The binder, a nanobody, covers a patch of helices and loops on its target, a DUF3168 domain-containing protein, where acidic side chains lie among hydrophobic ones. None of these designs has been made or tested, and all structures and outcomes are computed.

Target sequence: MADIEAVLAPWLESRFDVFSASETPADLEDSLPMIRVERGGGGDGRFSLHPQVYVDVFAATADEARTLSNSVRDALVFLRGPVNGAVVREVRCDAGPSRQPWANETIYRRGATYTVSLRPA

Starting binder: QVQLQESGGGLVQAGGSLRLSCAASGITLSIHRVAWYRQTPGKQRERIAIILGGGLAFYVDSVKGRFTISRDDAKNTMYLQMNSLIPEDTAVYYCNLQEIISSGAEFFWGRGTQVTVSS

Modelled complex:
């Protein structure tokens, strides 16, 4: 099974010229805007061809977070083909970008949820 | 070695315009994230504009509609067009280049150029 975080984060970095990783960095305000890609925690730890992923956009302004998160959604839902060692068949947006709270009130967060369908290896 | 050099600052009357330039050497702007910051005495540097991949540019509210960030990859130079200037825009302006690394982003800074807007 492909590590969906390792598949998507580098693709998002290259597409948008933003830092993307599975965890926020210690000094997040110095990496804004940033995209976090986190595999959904609801799996049973078994191989899946339909991983769920959470994609958060962190930004310095509300408009930046909104615009970048919408652009990320648009790019992901049309993503098809080989990506960093995996082959993506389809990306479905399960929950569109919406504002989420963050402990540091100067940082704006918008989170979305996707299901990524992969071709078998 | 990376060097960033700002130019185009100076004294301008309120309502006027300036275009700041930032020439880069030792690094290629087209493969990096670029931004403009400004700083007034006693305050922290504020990112006022950033340009990302895919043609995305973002501005803080105080400059939106008045300032435009751009880059000319053939000249390895980025610009900040500043229109409708007001005295509150008085600051040292820094160009900033950001390299994405495994732990976040690494920042490279120019030396800064003073912009003074008279009322």
């Amino acid at each position: 099974m492909a590590d969906i975080e390792a598949v998507l984060a580098p693709w998002l970095e290259s597409r948008f010229d933003v830092f993307s990783a599975s965890e926020t960095p210690a000094d997040l305000e110095d990496s804004l805007p940033m995209i976090r890609v986190e595999r959904g925690g609801g799996g049973d730890g078994r191989f899946s061809l339909h991983p769920q992923v959470y994609v958060d956009v962190f930004a310095a302004t509300a408009d930046e977070a909104r615009t970048l998160s919408n652009s990320v959604r648009d790019a992901l839902v049309f993503l098809r083909g080989p990506v960093n060692g995996a082959v993506v068949r389809e990306v479905r947006c399960d929950a569109g970008p919406s504002r989420q709270p963050w402990a540091n009130e100067t940082i704006y967060r918008r989170g979305a949820t996707y299901t990524v369908s992969l071709r078998p290896a | 070695q990376v060097q960033l050099q700002e130019s185009g600052g100076g004294l301008v009357q309120a309502g006027g315009s300036l275009r700041l330039s930032c020439a880069a050497s030792g690094i290629t702007l087209s493969i990096h994230r670029v931004a403009w910051y400004r700083q007034t005495p006693g305050k922290q540097r504020e990112r006022i504009a950033i340009i990302l991949g895919g043609g995305l540019a973002f501005y803080v509210d105080s400059v939106k509609g008045r300032f435009t960030i751009s880059r000319d990859d053939a000249k390895n130079t980025m610009y900040l067009q500043m229109n409708s200037l007001i005295p509150e825009d008085t600051a040292v302006y820094y160009c900033n280049l950001q390299e994405i690394i495994s732990s976040g982003a690494e920042f490279f800074w120019g030396r800064g150029t003073q912009v003074t807007v008279s009322s």

Numbering is sequential along each chain rather than following an antibody scheme. All three CDR loops initially touch the target, and the binder's framework residues R47 and K64 form salt bridges with target E64 and D63. Every mutation is made in the binder's best design so far, called the parent, and is carried forward only where stated.

## Mutant 1: F58W

F58, in CDR2, rests against target helix residues E64 and T67. With F58W, the binder is predicted to bind less tightly. The mutant cannot be placed reliably on the target; the larger indole may fit poorly against the helix.

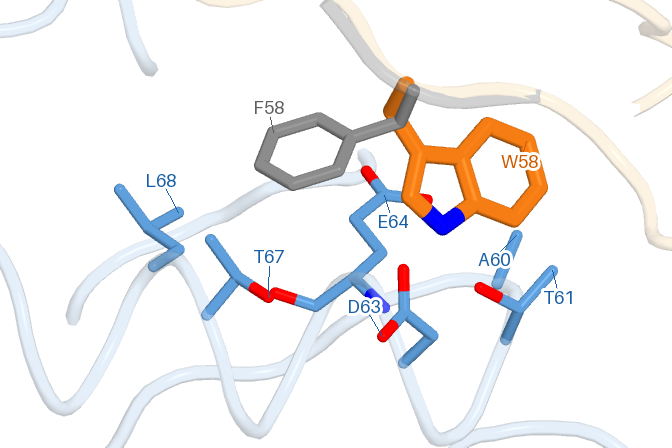
F58W (old side chain gray, new orange) is overlaid on the parent's pose near target E64 and T67 (blue). Throughout, dashed lines are the polar contacts of just the one model drawn; only those that persist from model to model count as bonds in the text.

## Mutant 2: F58W and I100W

F58W is paired with I100W in CDR3, where isoleucine contacts target E13, V18 and F19. The variant's predicted affinity sinks below the parent's. Its placement is again uncertain, and since F58W alone is unfavorable, the effect of I100W is unclear.

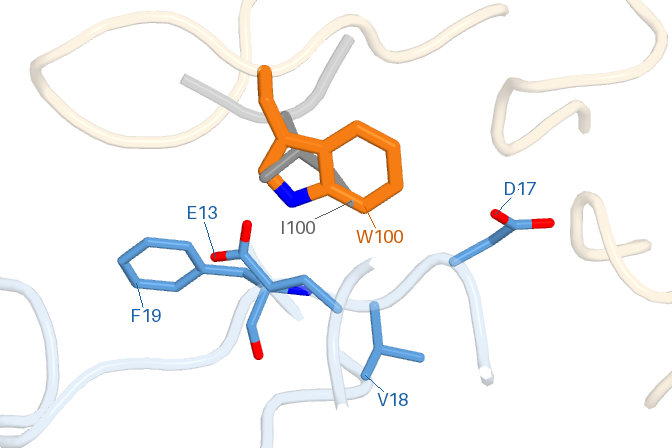
I100W is overlaid on the parent's pose near target E13, V18 and F19.

## Mutant 3: I31T and G54L

Neither I31 in CDR1 nor G54 in CDR2 touches the target consistently. With I31T and G54L in place, the binder outperforms the parent in the predictions, and both are kept. L54 lies against target R15 and F16, while T31 makes no lasting contact. Added nonpolar packing is a plausible cause, although neither mutation is tried alone.

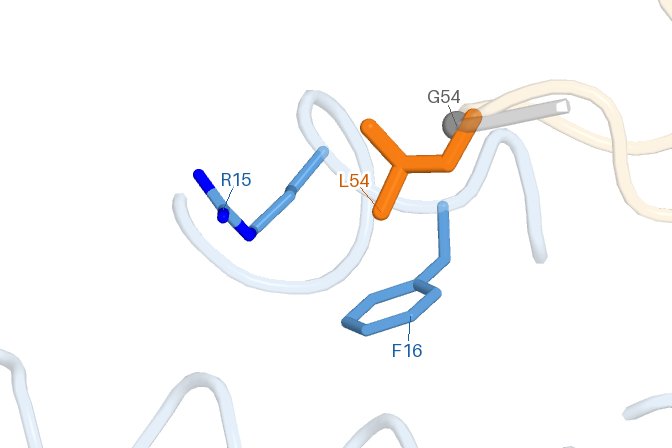
G54L is shown with target R15 and F16.

## Mutant 4: L52M

L52, in CDR2, sits against a hydrophobic cluster of target V18, P33 and L68. With L52M, the binder is expected to bind less tightly. Methionine retains only P33, suggesting that an unbranched chain fills this site less well.

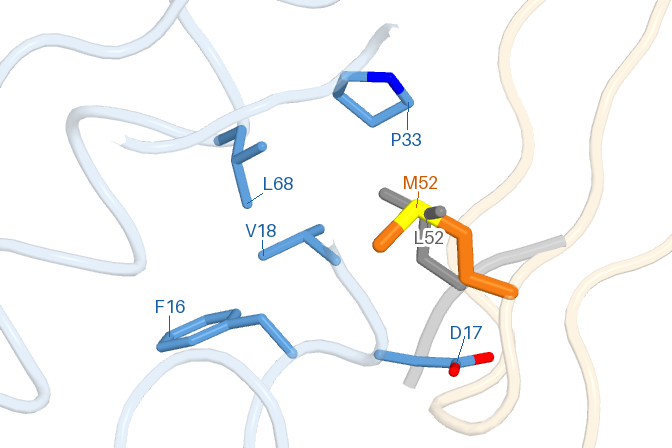
L52M is shown with target V18, P33 and L68.

## Mutant 5: F58H and I100L

F58H replaces the ring on target E64 and T67, and I100L the side chain on target E13, V18 and F19. The variant's predicted affinity falls far below the parent's. No dependable pose emerges. Histidine's polarity or leucine's different branching could be responsible.

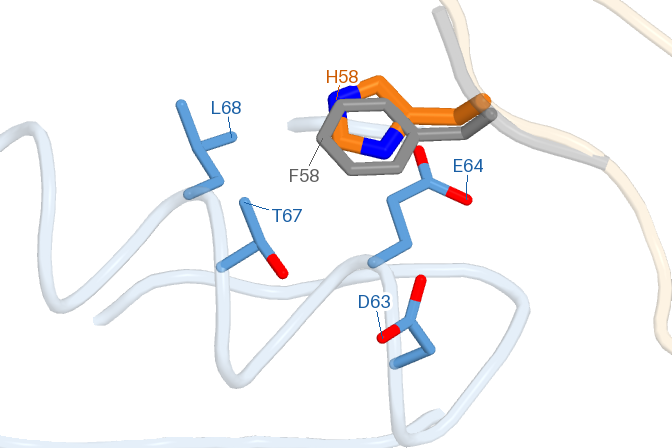
F58H is overlaid on the parent's pose near target E64 and T67.

## Mutant 6: L52E and L54I

L52 occupies the target's hydrophobic cluster, and L54 contacts target R15 and F16. With L52E and L54I in place, the modelled binder greatly underperforms the parent. Its position is unresolved. Burying a carboxylate among nonpolar residues is probably costly, though L54I may contribute.

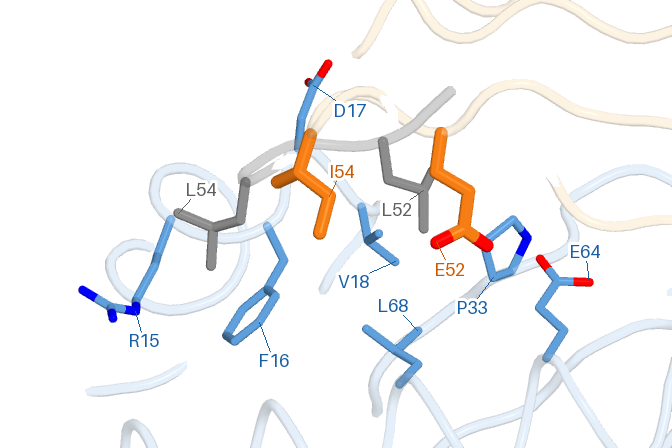
L52E and L54I are shown with target R15, F16, V18, P33 and L68.

## Mutant 7: F107H

F107, in CDR3, lies against target D30. With F107H, the binder is predicted to bind far more tightly and becomes the parent. H107 hydrogen-bonds to the D30 backbone, which phenylalanine's ring cannot do. Binder A105 gains packing and a backbone hydrogen bond with target S31, although binder G53 loses its bond to target D17. A polar ring seems better suited to this loop.

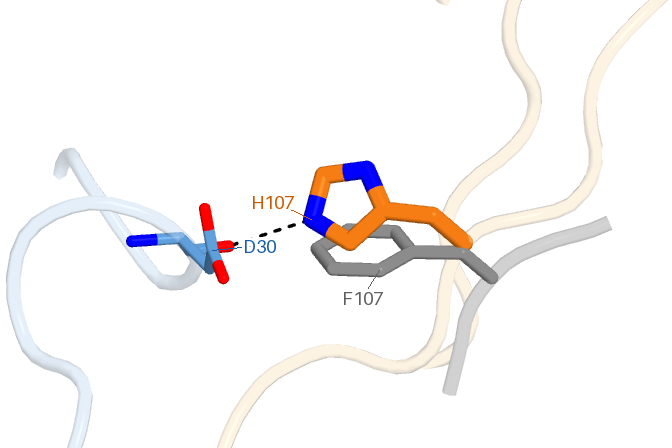
F107H is shown with target D30.

## Mutant 8: R33H and I101W

R33, in CDR1, hydrogen-bonds to the backbone of target D17, S31, L32 and P33, while I101 only grazes target F19. The R33H/I101W variant's computed affinity drops far below the parent's. No reliable pose is found. Histidine probably cannot span arginine's partners, and tryptophan may crowd CDR3, but the effects are not separated.

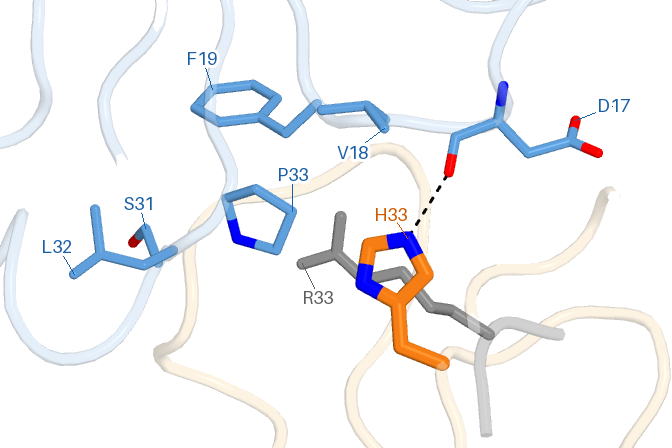
R33H is shown with target D17, S31, L32 and P33.

## Mutant 9: S102I and S103W

Both CDR3 serines brush target F19, and S103 also skims target P25. With S102I and S103W in place, the binder is predicted to underperform the parent. The larger side chains remain peripheral, apparently adding hydrophobic surface without burying it, and binder R33 loses its bond to target S31.

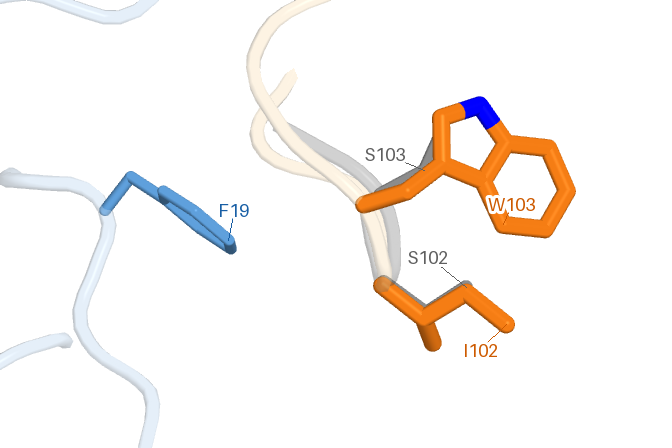
S102I and S103W are shown with target F19.

## Mutant 10: L54T and F58I

L54 contacts target R15 and F16, and F58 covers target E64 and T67. With L54T and F58I, the binder is expected to bind far less tightly. Its placement is uncertain; shrinking both side chains may remove too much CDR2 packing.

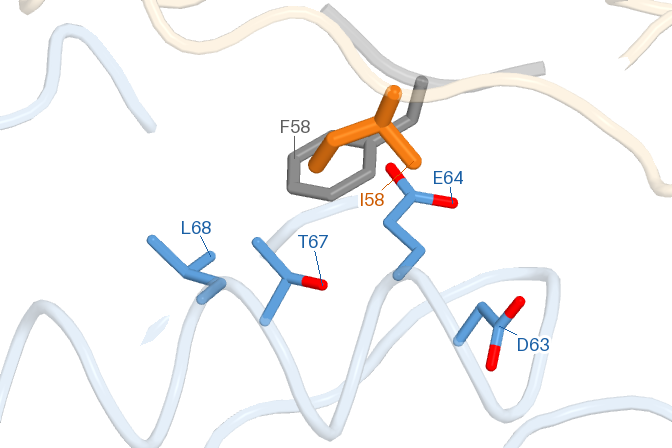
F58I is shown with target D63, E64, T67 and L68.

## Mutant 11: R33G and A105V

R33 bonds to the backbone of target D17 and S31 through P33, and A105 contacts target S31. The R33G/A105V variant's predicted affinity rises above the parent's, and both mutations are kept. G33 merely grazes target D17, V105 packs against target F19 and S31, and binder G53 regains its bond to D17. Binder R47 loses a bond to target L32. Better packing and a closer CDR2 approach may outweigh the lost hydrogen bonds, but neither mutation can be credited alone.

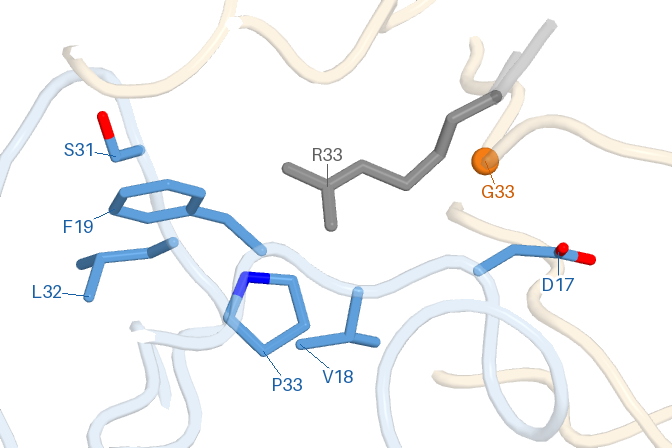
R33G is shown with target D17, F19, S31, L32 and P33.

## Mutant 12: G33S and L56E

G33 grazes target D17, and L56, in CDR2, rests on target F16. With G33S and L56E in place, the modelled binder underperforms the parent. S33 adds little, E56 leaves F16 and only skims target T67, and binder G53 loses its bonds to F16 and D17. Either mutation could be unseating CDR2.

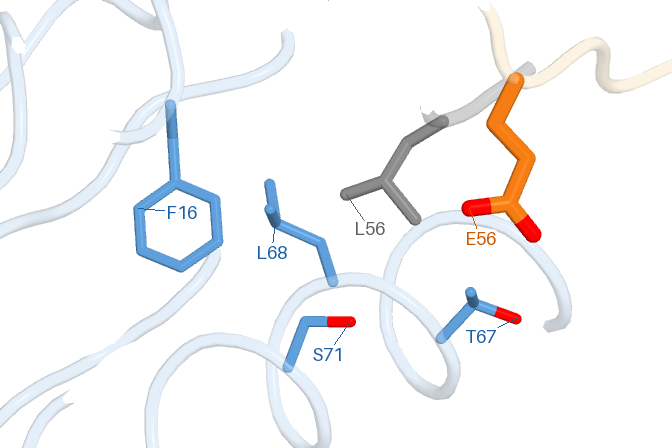
L56E is shown with target F16 and T67.

## Mutant 13: S30K and G53R

S30 lightly touches target D17, while the G53 backbone hydrogen-bonds to target F16 and D17. With S30K and G53R, the binder is predicted to bind less tightly. K30 finds no stable partner. R53 forms a salt bridge with D17 and bonds to the target S14 backbone, but these apparently fail to offset the loss of glycine's bonds and of binder L56's contact with F16.

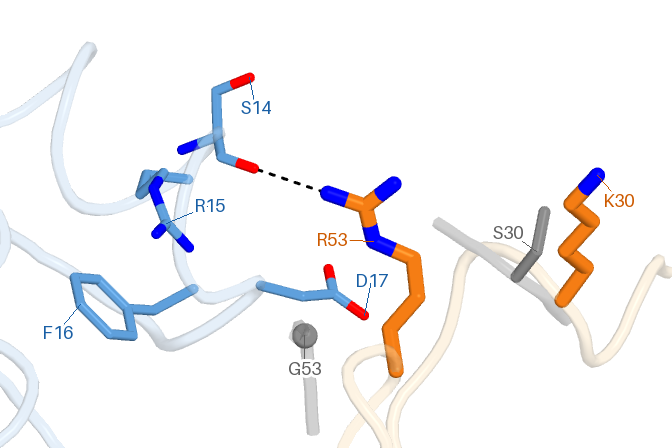
G53R and S30K are shown with target S14, F16 and D17.

## Mutant 14: G33N

G33 makes only marginal contact with target D17. The G33N variant's expected affinity sinks below the parent's. N33 bonds to the D17 backbone, but binder G53 loses both hydrogen bonds and binder L56 leaves target F16. Asparagine may gain its bond by displacing CDR2.

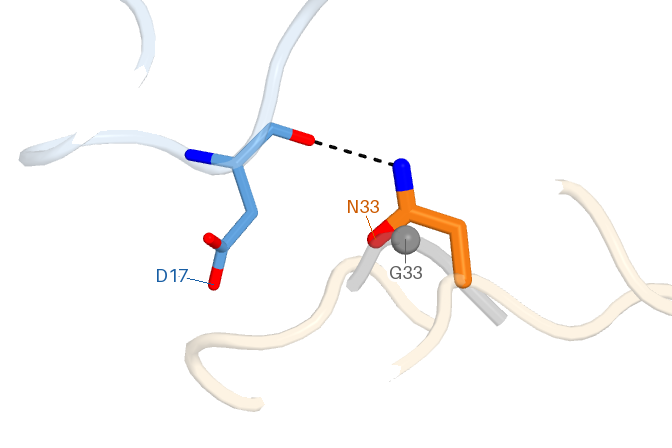
G33N is shown with target D17.

## Mutant 15: L56T

L56 lies against the ring of target F16. With L56T in place, the binder falls far short of the parent in the predictions. Threonine makes no consistent contact, while binder L52 loses target V18 and binder L54 loses target R15. Leucine's reach may help seat the whole loop.

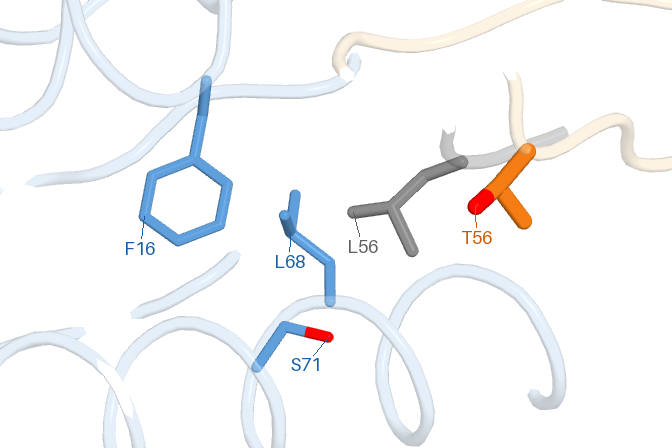
L56T is shown with target F16, L68 and S71.

## Mutant 16: G33Q and V105Y

G33 skims target D17, and V105 contacts target F19 and S31. With G33Q and V105Y, the binder is predicted to bind about as tightly, so the parent stays. Q33 meets target P33. Y105 packs against target F19, S31 and L32 and bonds to the F19 and P33 backbone. These gains may be cancelled in CDR2, where G53 loses both bonds and L52 loses target V18.

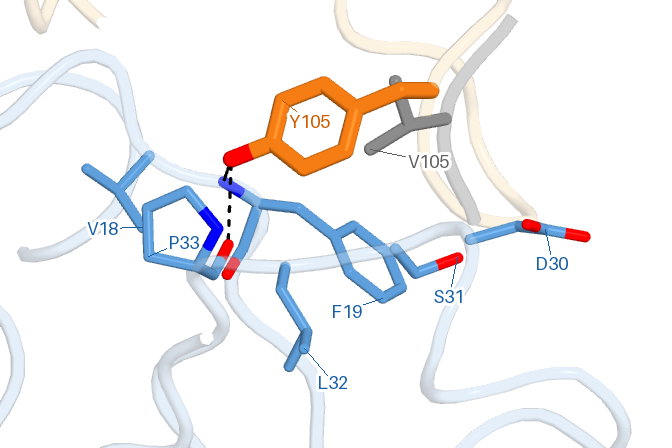
V105Y is shown with target F19, S31, L32 and P33.

## Mutant 17: T31N and S103I

T31 grazes target D17, and S103 brushes target F19, P25 and D27. The T31N/S103I variant's computed affinity stays roughly level with the parent's. Both new side chains remain at the rim, which probably explains the lack of effect.

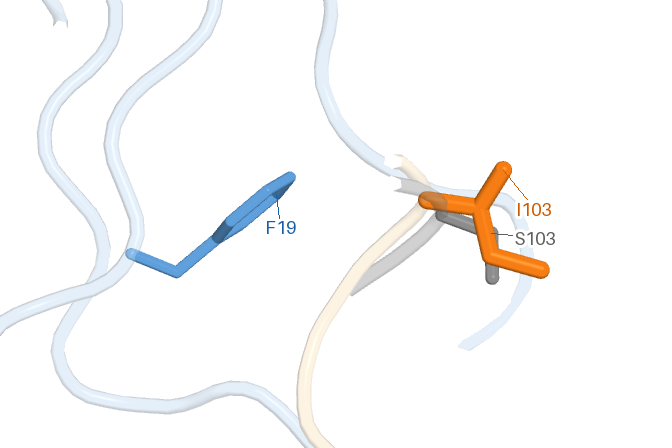
S103I is shown with target F19.

## Mutant 18: L52I and S103T

L52 now contacts target V18 and P33, while S103 sits loosely by target F19, P25 and D27. With L52I and S103T in place, the modelled binder roughly matches the parent. I52 also reaches target L68 and T103 stays peripheral, but binder G53 loses its bond to target D17 and binder V105 leaves F19. The hydrophobic cluster seems to accept either branched isomer.

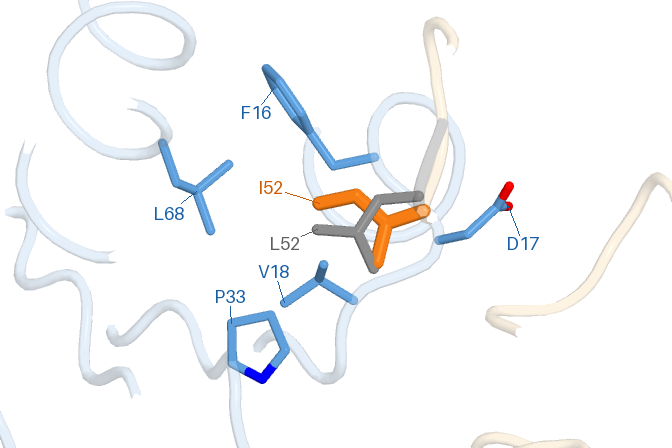
L52I is shown with target V18, P33 and L68.

## Mutant 19: G53Y and L54R

G53 bonds to target F16 and D17, and L54 lies against target R15 and F16. With G53Y and L54R, the binder is expected to bind less tightly. Y53 touches F16, but the backbone bonds and binder L56's contact with F16 disappear. R54 sits close to R15, where like charges probably repel.

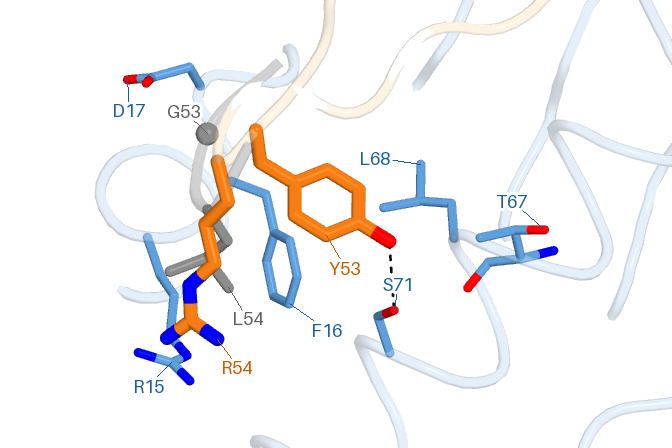
G53Y and L54R are shown with target R15, F16 and D17.

## What the target favors

The best design is mutant 11, carrying I31T, R33G, G54L, A105V and F107H. It has a confidently modelled interface and is predicted to bind far more tightly than the starting binder.

Final binder: QVQLQESGGGLVQAGGSLRLSCAASGITLSTHGVAWYRQTPGKQRERIAIILGLGLAFYVDSVKGRFTISRDDAKNTMYLQMNSLIPEDTAVYYCNLQEIISSGVEHFWGRGTQVTVSS

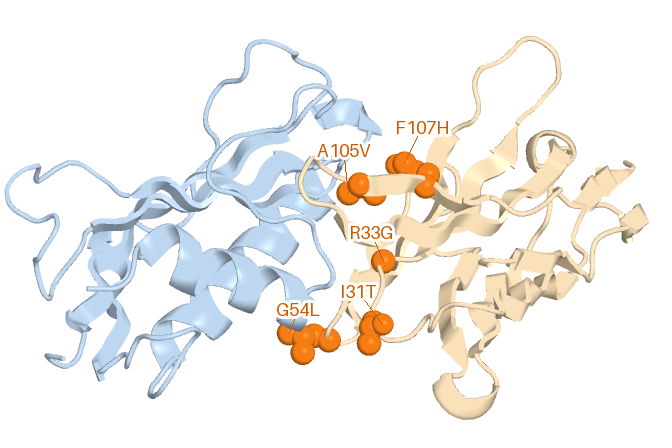
The final complex shows the target in pale blue and the binder in pale orange, with changed side chains as orange spheres.

The predictions favor a largely hydrophobic CDR2: leucine or isoleucine at binder position 52 against target V18 and P33, leucines at 54 and 56 around target F16, and phenylalanine at 58 on target E64 and T67. Glycine at 53 lets the backbone bond to target F16 and D17, and glycine at 33 appears to leave room for that approach.

In CDR3, they favor histidine at 107 for the target D30 backbone, with I100 and V105 covering target F19. The framework salt bridges to target D63 and E64 persist, though their contribution is not examined.

They disfavor tryptophan at 58, methionine at 52, threonine at 56 and asparagine at 33. Paired mutations also caution against charge at 52, 54 or 56, large side chains at 53, and added bulk at 102 and 103 together. Across these models, a new hydrogen bond or salt bridge tends not to pay when it disturbs CDR2's fit against target F16.